Changing a nanobody against archaeal ribonuclease P protein component 1

The target was archaeal ribonuclease P protein component 1, with the sequence: MNVNKRKIKWLKRSALKHEIIGKRIEVIDSSCPHYVGIKGIVIDETKNTLKIRCEDGHDRIVPKRSCKFRMWINDEVFVEFNGIEINYRPHERITKSRWV

The starting nanobody, numbered sequentially along its chain, was: EVQLLESGGGLVQPGGSLRLSCAASGRISSDLQIGWFRQAPGKGREFVATIKFSGGSTYYGDSVKGRFTISRDNSKNTAYLQMNSLRAEDTAVYYCAADQTPGYIRIGAEYYDYWGQGTQVTVSS

Backbone model:
């Protein structure tokens, strides 16, 4: 497989402008420690929260603002971001360019 | 062009520790990511750990998580791999590798453009 590494110069901002529902995600840091380590598939998003379906079958709701996330693009590539970077309603996040 | 210089390999008893260093030189950008891979005789290359120099984000392979710690010194463009609680299964040639693609963190060897010559780590009683 010939992977053109220069073509995957996608910036974190580009990944975060797309739908997050369906992505594998993990909370890697938080001001509230019991959120750390929650991981699974994002199944819902509000302005302030993500709902994560975990491997144990439980759905957990985590705040965006106080958490740092790791989100997998594929099984060998991920991005890390602070949840404050996506603290918008999903429609607003995708259609408005105020991420800078 | 990026050149990588590994050091710190050697012979150690099980349960022991070693610290590997990987110094990068040449055209170094703020997007530098250094990864460690290892290859035991007759086996394929295995991802060990990686660190993104901007921000310090790290990721570890399952076989070393909790025992190995990767760190960096941005002023020297150098990554360090502290290997604790070493086991016979950790015996391998350890390679550092570099990638400078912005944005993403990568664990696949195919994403790394530049490679060191390798340093032997042998864990034997």
């Amino acid at each position: 497989m010939n992977v053109n590494k220069r073509k995957i110069k996608w910036l974190k901002r580009s990944a975060l402008k797309h739908e997050i529902i369906g992505k594998r995600i993990e909370v890697i840091d938080s001001s509230c420690p019991h959120y750390v380590g929650i991981k699974g598939i994002v199944i819902d998003e509000t302005k302030n929260t993500l709902k994560i379906r975990c491997e144990d079958g439980h759905d957990r709701i985590v705040p965006k603002r106080s958490c740092k996330f790791r989100m997998w693009i594929n099984d060998e590539v991920f991005v890390e971001f602070n949840g404050i970077e996506i603290n918008y309603r999903p429609h607003e996040r995708i259609t408005k360019s105020r991420w800078v | 062009e990026v050149q990588l210089l590994e050091s710190g390999g050697g012979l150690v008893q099980p349960g022991g520790s070693l610290r590997l260093s990987c110094a990068a030189s040449g055209r170094i950008s703020s997007d530098l990511q250094i990864g460690w891979f290892r290859q035991a005789p007759g086996k394929g290359r295995e991802f060990v750990a990686t660190i993104k120099f901007s921000g310090g984000s790290t990721y570890y392979g399952d076989s070393v998580k909790g025992r190995f710690t990767i760190s960096r010194d941005n002023s020297k463009n150098t990554a360090y791999l502290q290997m604790n609680s070493l086991r016979a299964e950790d015996t391998a040639v350890y390679y550092c590798a570099a990638d400078q693609t912005p944005g993403y963190i990568r664990i696949g060897a195919e994403y790394y453009d530049y490679w060191g010559q390798g340093t032997q780590v042998t864990v034997s009683s």

All structures and binding outcomes here were computed, and none was checked by experiment.

Round 1 made S57Y and G108N, and predicted binding dropped sharply. The binder's Ser57, in CDR2, had hydrogen-bonded to target Glu80, while its Gly108, in CDR3, had grazed Glu76. The variant could not be placed reliably. Either larger side chain may have crowded the interface, and the starting design remained the current lead.

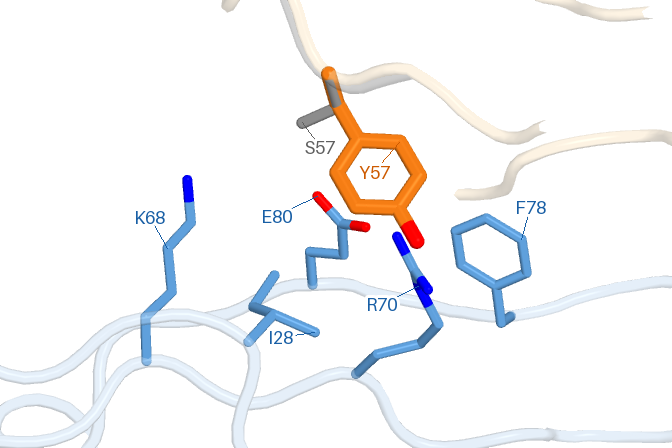
S57Y overlaid on the earlier pose near target Arg70, Phe78 and Glu80, with the old side chain gray, the new one orange and target residues blue. In every panel, a dashed line is a polar contact in that particular model; only those that persist from model to model count as bonds in the text.

In the model, round 2's G103E, I105M and Y111A left binding about the same. All lay in CDR3. Glu103 rested against target Lys12, a reasonable partner for an acid. Met105 kept the backbone hydrogen bond to target Phe78 but lost contact with Glu80, and Ala111 gave up the tyrosine's contact with Val77. Gains and losses may have cancelled, and the changes were not kept.

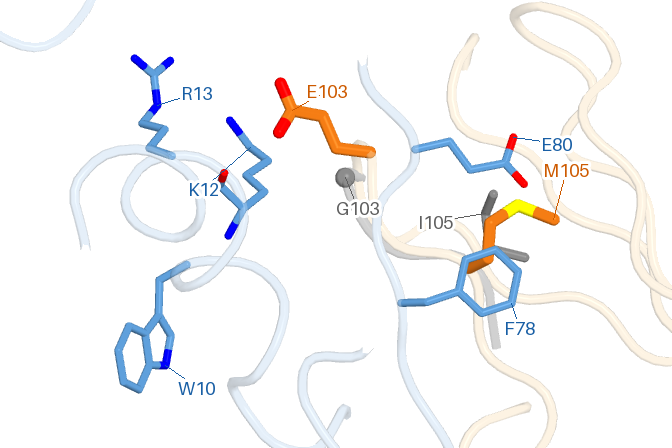
I105M and G103E with target Lys12, Phe78 and Glu80.

After I105T and R106P in round 3, the binder showed a gain in predicted affinity and became the current lead. Thr105 held the backbone bond and packing with target Phe78, while Pro106 only brushed Val77, where arginine had packed. Elsewhere, binder Tyr104 reached target Ile8 and Tyr111 hydrogen-bonded to Asn74. Threonine suits an extended backbone and proline restricts it, so the pair may have steadied CDR3 along the target's strand.

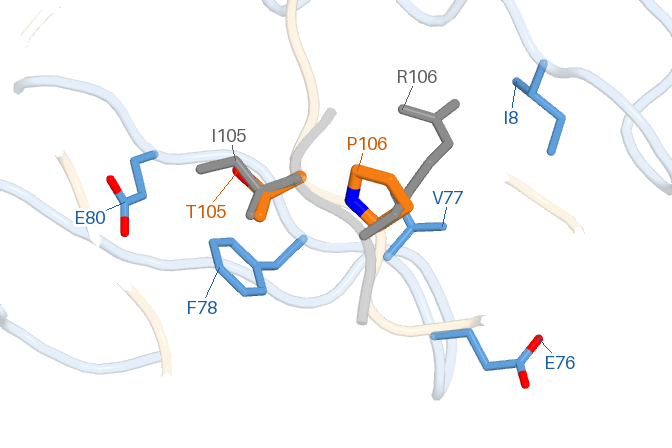
I105T and R106P beside target Glu76, Val77 and Phe78.

Round 4 combined Y59W, Y104L and E110D, for a predicted setback. In CDR2, Trp59 covered the same target residues as tyrosine: Arg70, Trp72 and Phe78. Leu104 traded target Ile8 for Lys12 and Val79, and Asp110 no longer sat close to the like charge of Glu76. These contacts offered no clear reason for the loss, and the current lead stood.

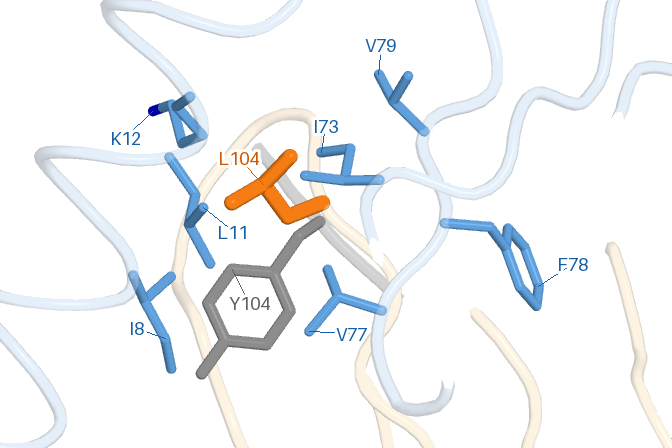
Y104L among target Ile8, Lys12, Val77 and Val79.

Round 5 introduced Y59S and G103Y, and modelled affinity fell. Ser59 kept target Phe78 but lost Arg70 and Trp72. Tyr103 gained packing and a backbone hydrogen bond with target Lys12, and binder Thr58 gained a backbone bond to Arg70. Losing the broad ring at 59 probably outweighed these additions, and neither change was kept.

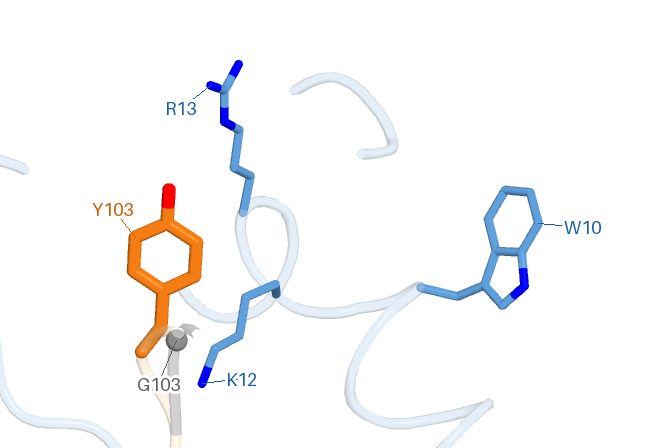
G103Y near target Trp10, Lys12 and Arg13.

With Y59F and Y104V in round 6, predicted binding stayed put. Phe59 retained target Arg70, Trp72 and Phe78, suggesting that the ring mattered more than the hydroxyl. Val104 kept target Ile8 and Val77 and added Val79, so a small aliphatic side chain seemed tolerated on this greasy patch. The current lead was unchanged.

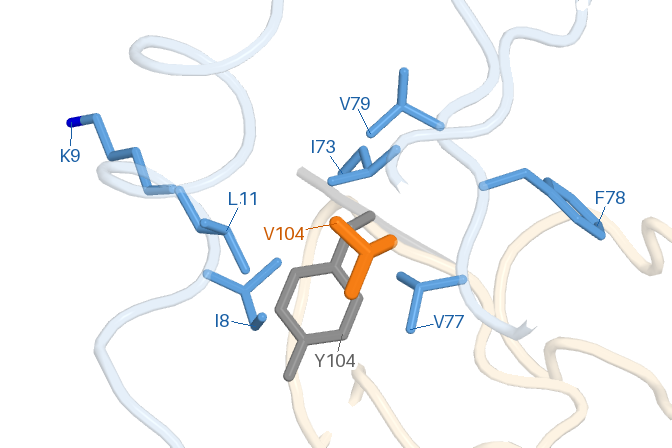
Y104V against target Ile8, Val77 and Val79.

Round 7's G103V and G108Y appeared to leave the modelled binder far worse at binding. Both glycines had made only glancing contacts, 103 with target Lys12 and Val79, and 108 with Glu76. No dependable complex emerged, and the pair was dropped. As in round 1, Gly108 had been replaced, hinting that the loop needed its small size or backbone freedom.

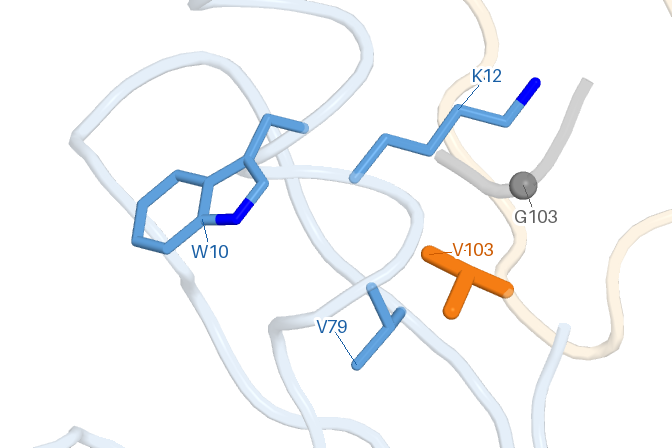
G103V near target Trp10, Lys12 and Val79.

After S57P, Y59E and G108A in round 8, the binder showed a large loss of predicted affinity. Its placement was too uncertain to read contacts. Proline removed the hydroxyl available to target Glu80, glutamate replaced the ring lying on Trp72 and Phe78, and Gly108 was lost again. Any of these could have been responsible, and all were discarded.

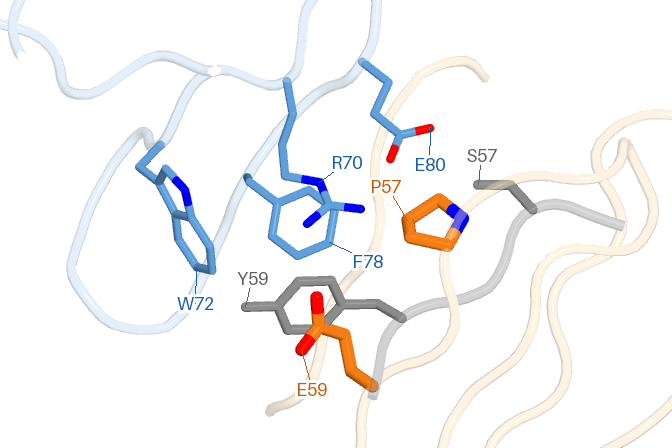
Y59E and S57P by target Arg70, Trp72, Phe78 and Glu80.

Round 9 paired G103F with Y104V, for a predicted improvement. Phe103 lay against target Lys12, whose long aliphatic stem can support a ring. Val104 touched target Ile8, Val77 and Val79, and binder Thr101 picked up Ile8. Since Y104V had been part of a neutral pair in round 6, the phenylalanine was the likelier contributor, though it was never tried alone. Both changes entered the current lead.

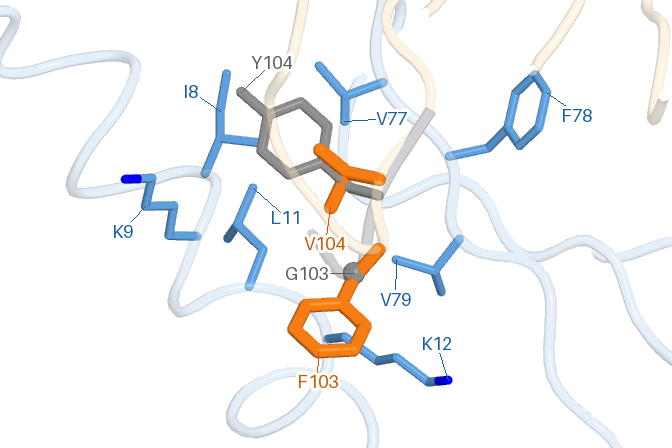
Y104V and G103F with target Ile8, Lys12, Val77 and Val79.

Round 10 brought T105P and D113S, and computed affinity fell steeply. There was no trustworthy docking, and the current lead stood. Thr105 had paired its backbone with target Phe78, whereas Asp113, late in CDR3, had only skimmed Asn2. Proline has no amide hydrogen to donate and fits strands poorly, making broken backbone pairing a plausible cause.

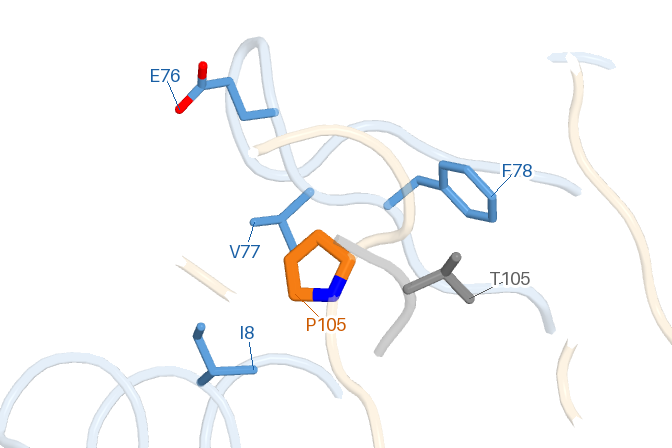
T105P overlaid on the earlier pose beside target Val77 and Phe78.

With P102L, I107L and Y112W in round 11, predicted binding went far down. Leu107 preserved the packing with target Trp72 and Glu76 and the backbone bond to Glu76. Leu102 and Trp112 made faint new contacts with target Ile8 and Lys5, respectively. Binder Lys52 gained a salt bridge to Glu80, while Tyr111 lost Val77. The contacts did not account for so large a drop, and none of the changes was kept.

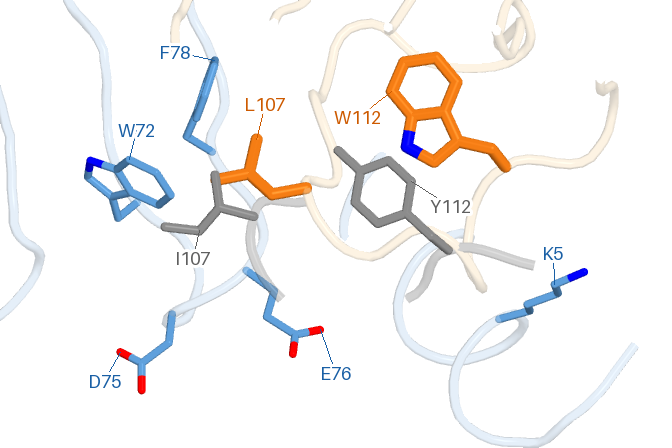
I107L and Y112W with target Lys5, Trp72 and Glu76.

In the model, round 12's Y59M and F103L left the binder much worse at binding. Met59 retained target Trp72 and Phe78 but lost Arg70, and Leu103 left Lys12 for slight contact with Val79 and Glu80. Each change removed a ring from the stem of a basic side chain, suggesting that hydrophobicity alone was not enough. The current lead kept both rings.

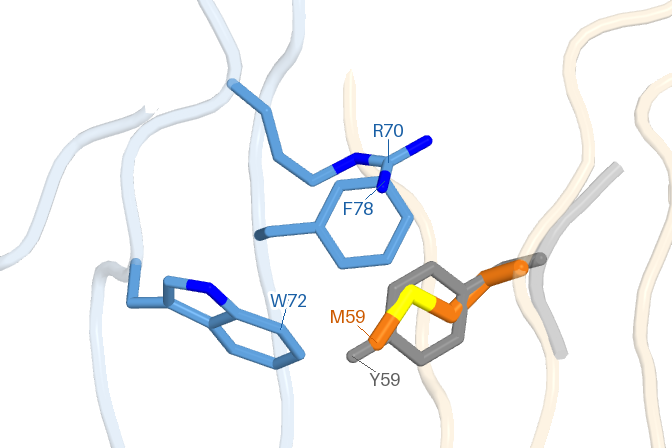
Y59M against target Arg70, Trp72 and Phe78.

After Q33G, V104Y and E110N in round 13, the binder gained predicted affinity and became the current lead. The restored Tyr104 did much more than it had originally, nestling among target Leu11, Lys12, Ala15, Ile73, Val77 and Val79, between helix and strands, and hydrogen-bonding to the backbone of Leu11 and Lys12. Asn110 removed a negative charge near target Glu76 and made a backbone hydrogen bond with Asn2. Position 33, in CDR1, had no lasting contact before or after. The changes may have cooperated to reseat CDR3, but their shares could not be separated.

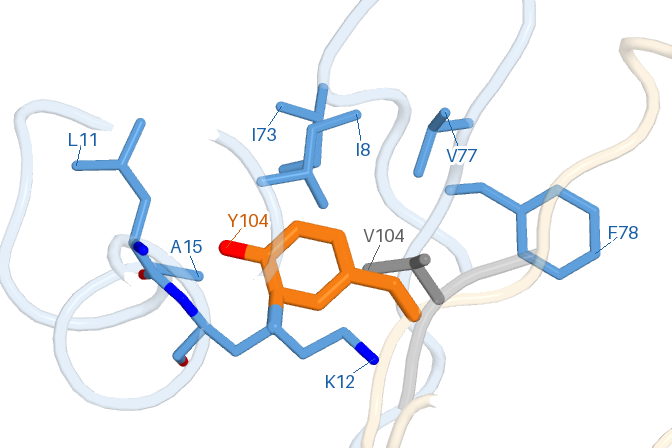
V104Y among target Leu11, Lys12, Ala15, Ile73 and Val77.

Round 14 made Y104K and N110S, for a large predicted setback. The model found no convincing complex, and the current lead stood. Lysine would have put a positive charge in the tyrosine's largely hydrophobic pocket, next to target Lys12. That seemed more damaging than serine at 110, where the bond to Asn2 had involved backbone.

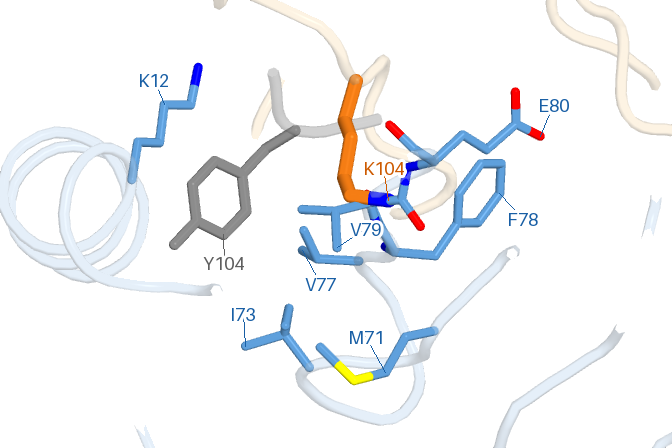
Y104K overlaid on the earlier pose near target Lys12, Ile73, Val77 and Val79.

Round 15 introduced N110E and Y111E, and modelled affinity fell sharply. Binder Tyr111 had by now spread across target Asn4, Lys5, Ile8, Glu76 and Val77, with a backbone hydrogen bond to Lys5. The variant had no reliable binding position and was dropped. Removing that ring while bringing two acids near Glu76 probably cost packing and added repulsion.

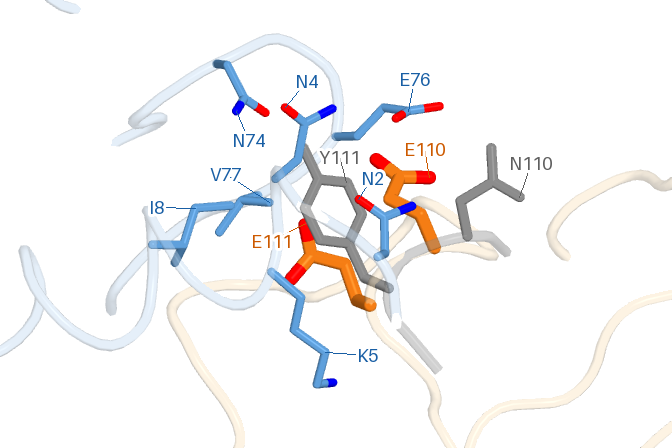
Y111E and N110E overlaid on the earlier pose near target Asn2, Lys5, Ile8 and Glu76.

With S57I, Y59K and Y104F in round 16, predicted binding plunged. The binder could not be placed with confidence, so the current lead remained. Ile57 had no hydroxyl for target Glu80, Lys59 brought a like charge toward Arg70, and Phe104 lacked the hydroxyl that had presumably bonded to the helix backbone. With so much altered, the value of that last hydroxyl stayed uncertain.

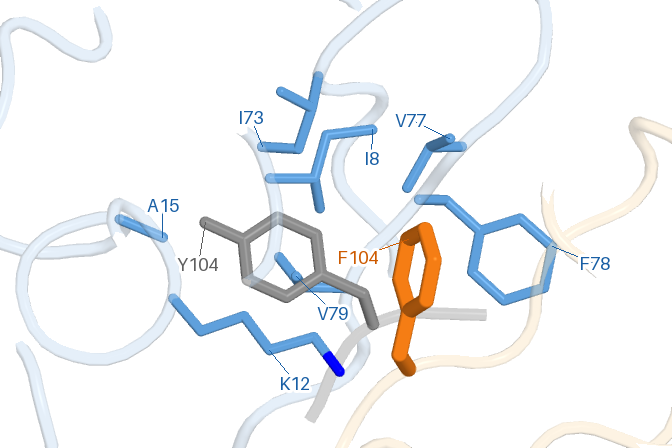
Y104F overlaid on the earlier pose among target Lys12, Ala15, Ile73 and Val79.

Round 17's Y59E and Y112R appeared to leave the modelled binder far worse at binding. No credible complex formed, and both were discarded. Binder Tyr112 had made no persistent target contact, which cast suspicion on losing Tyr59, although 112 might have supported the loop. Glutamate could in principle pair with target Arg70, but it would poorly replace a ring against Trp72 and Phe78.

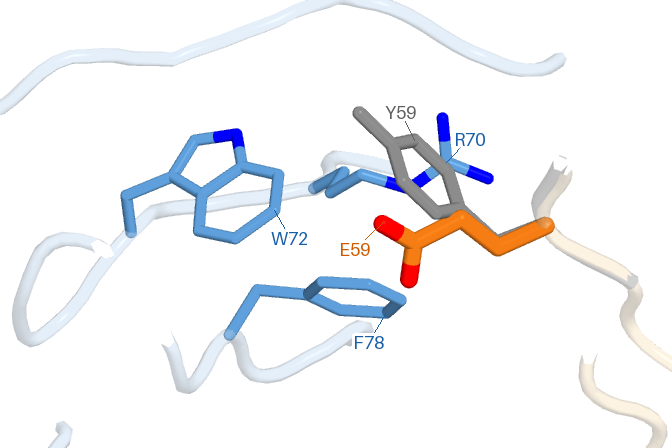
Y59E overlaid on the earlier pose by target Arg70, Trp72 and Phe78.

After T101S and Y104Q in round 18, the binder showed a large predicted loss against the current lead. It also settled in a different orientation. Gln104 merely grazed target Trp10, and Ser101 lightly touched Trp10, Leu11, Asn74 and Val77, where threonine had brushed Lys5. Glutamine can hydrogen-bond, but it apparently could not stand in for tyrosine in the pocket. Neither change was kept.

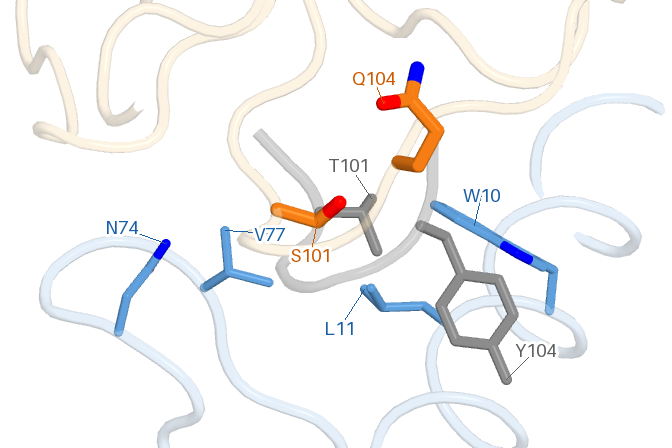
Y104Q and T101S near target Trp10, Leu11, Asn74 and Val77, with the old binder overlaid on the new pose.

The best design overall came from round 13 and differed from the start by Q33G, G103F, I105T, R106P and E110N. It was predicted to bind far better than the start, with moderate confidence in its interface.

Its sequence was: EVQLLESGGGLVQPGGSLRLSCAASGRISSDLGIGWFRQAPGKGREFVATIKFSGGSTYYGDSVKGRFTISRDNSKNTAYLQMNSLRAEDTAVYYCAADQTPFYTPIGANYYDYWGQGTQVTVSS

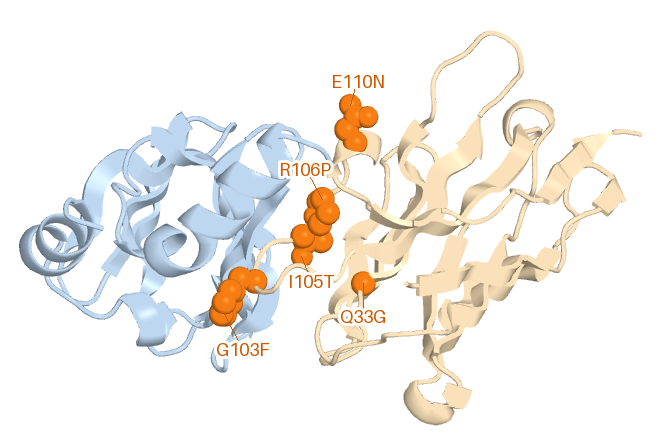
The whole final complex, with the target pale blue, the binder pale orange and side chains that differ from the start as orange spheres.

Against this target, the predictions favored a CDR3 that paired its backbone with the target's strand, through binder Thr105 to Phe78 and Ile107 to Glu76, with Pro106 between them. They favored tyrosine at binder 104 in the pocket between helix and strands, phenylalanine at 103 against target Lys12, and Tyr111 across Lys5, Ile8 and Val77. Neutral Asn110 suited the neighborhood of target Glu76, while binder Asp99 and Asp113 formed salt bridges with Lys5. In CDR2, the predictions favored tyrosine or phenylalanine at 59 over target Arg70, Trp72 and Phe78, alongside Ser57 bonded to Glu80 and the Thr58 backbone bonded to Arg70.

They disfavored replacing Ser57 or Gly108, proline at 105, non-aromatic residues at 59, lysine or glutamine at 104, and paired acids at 110 and 111. Every one of these changes was made alongside others, so each warning remained an inference.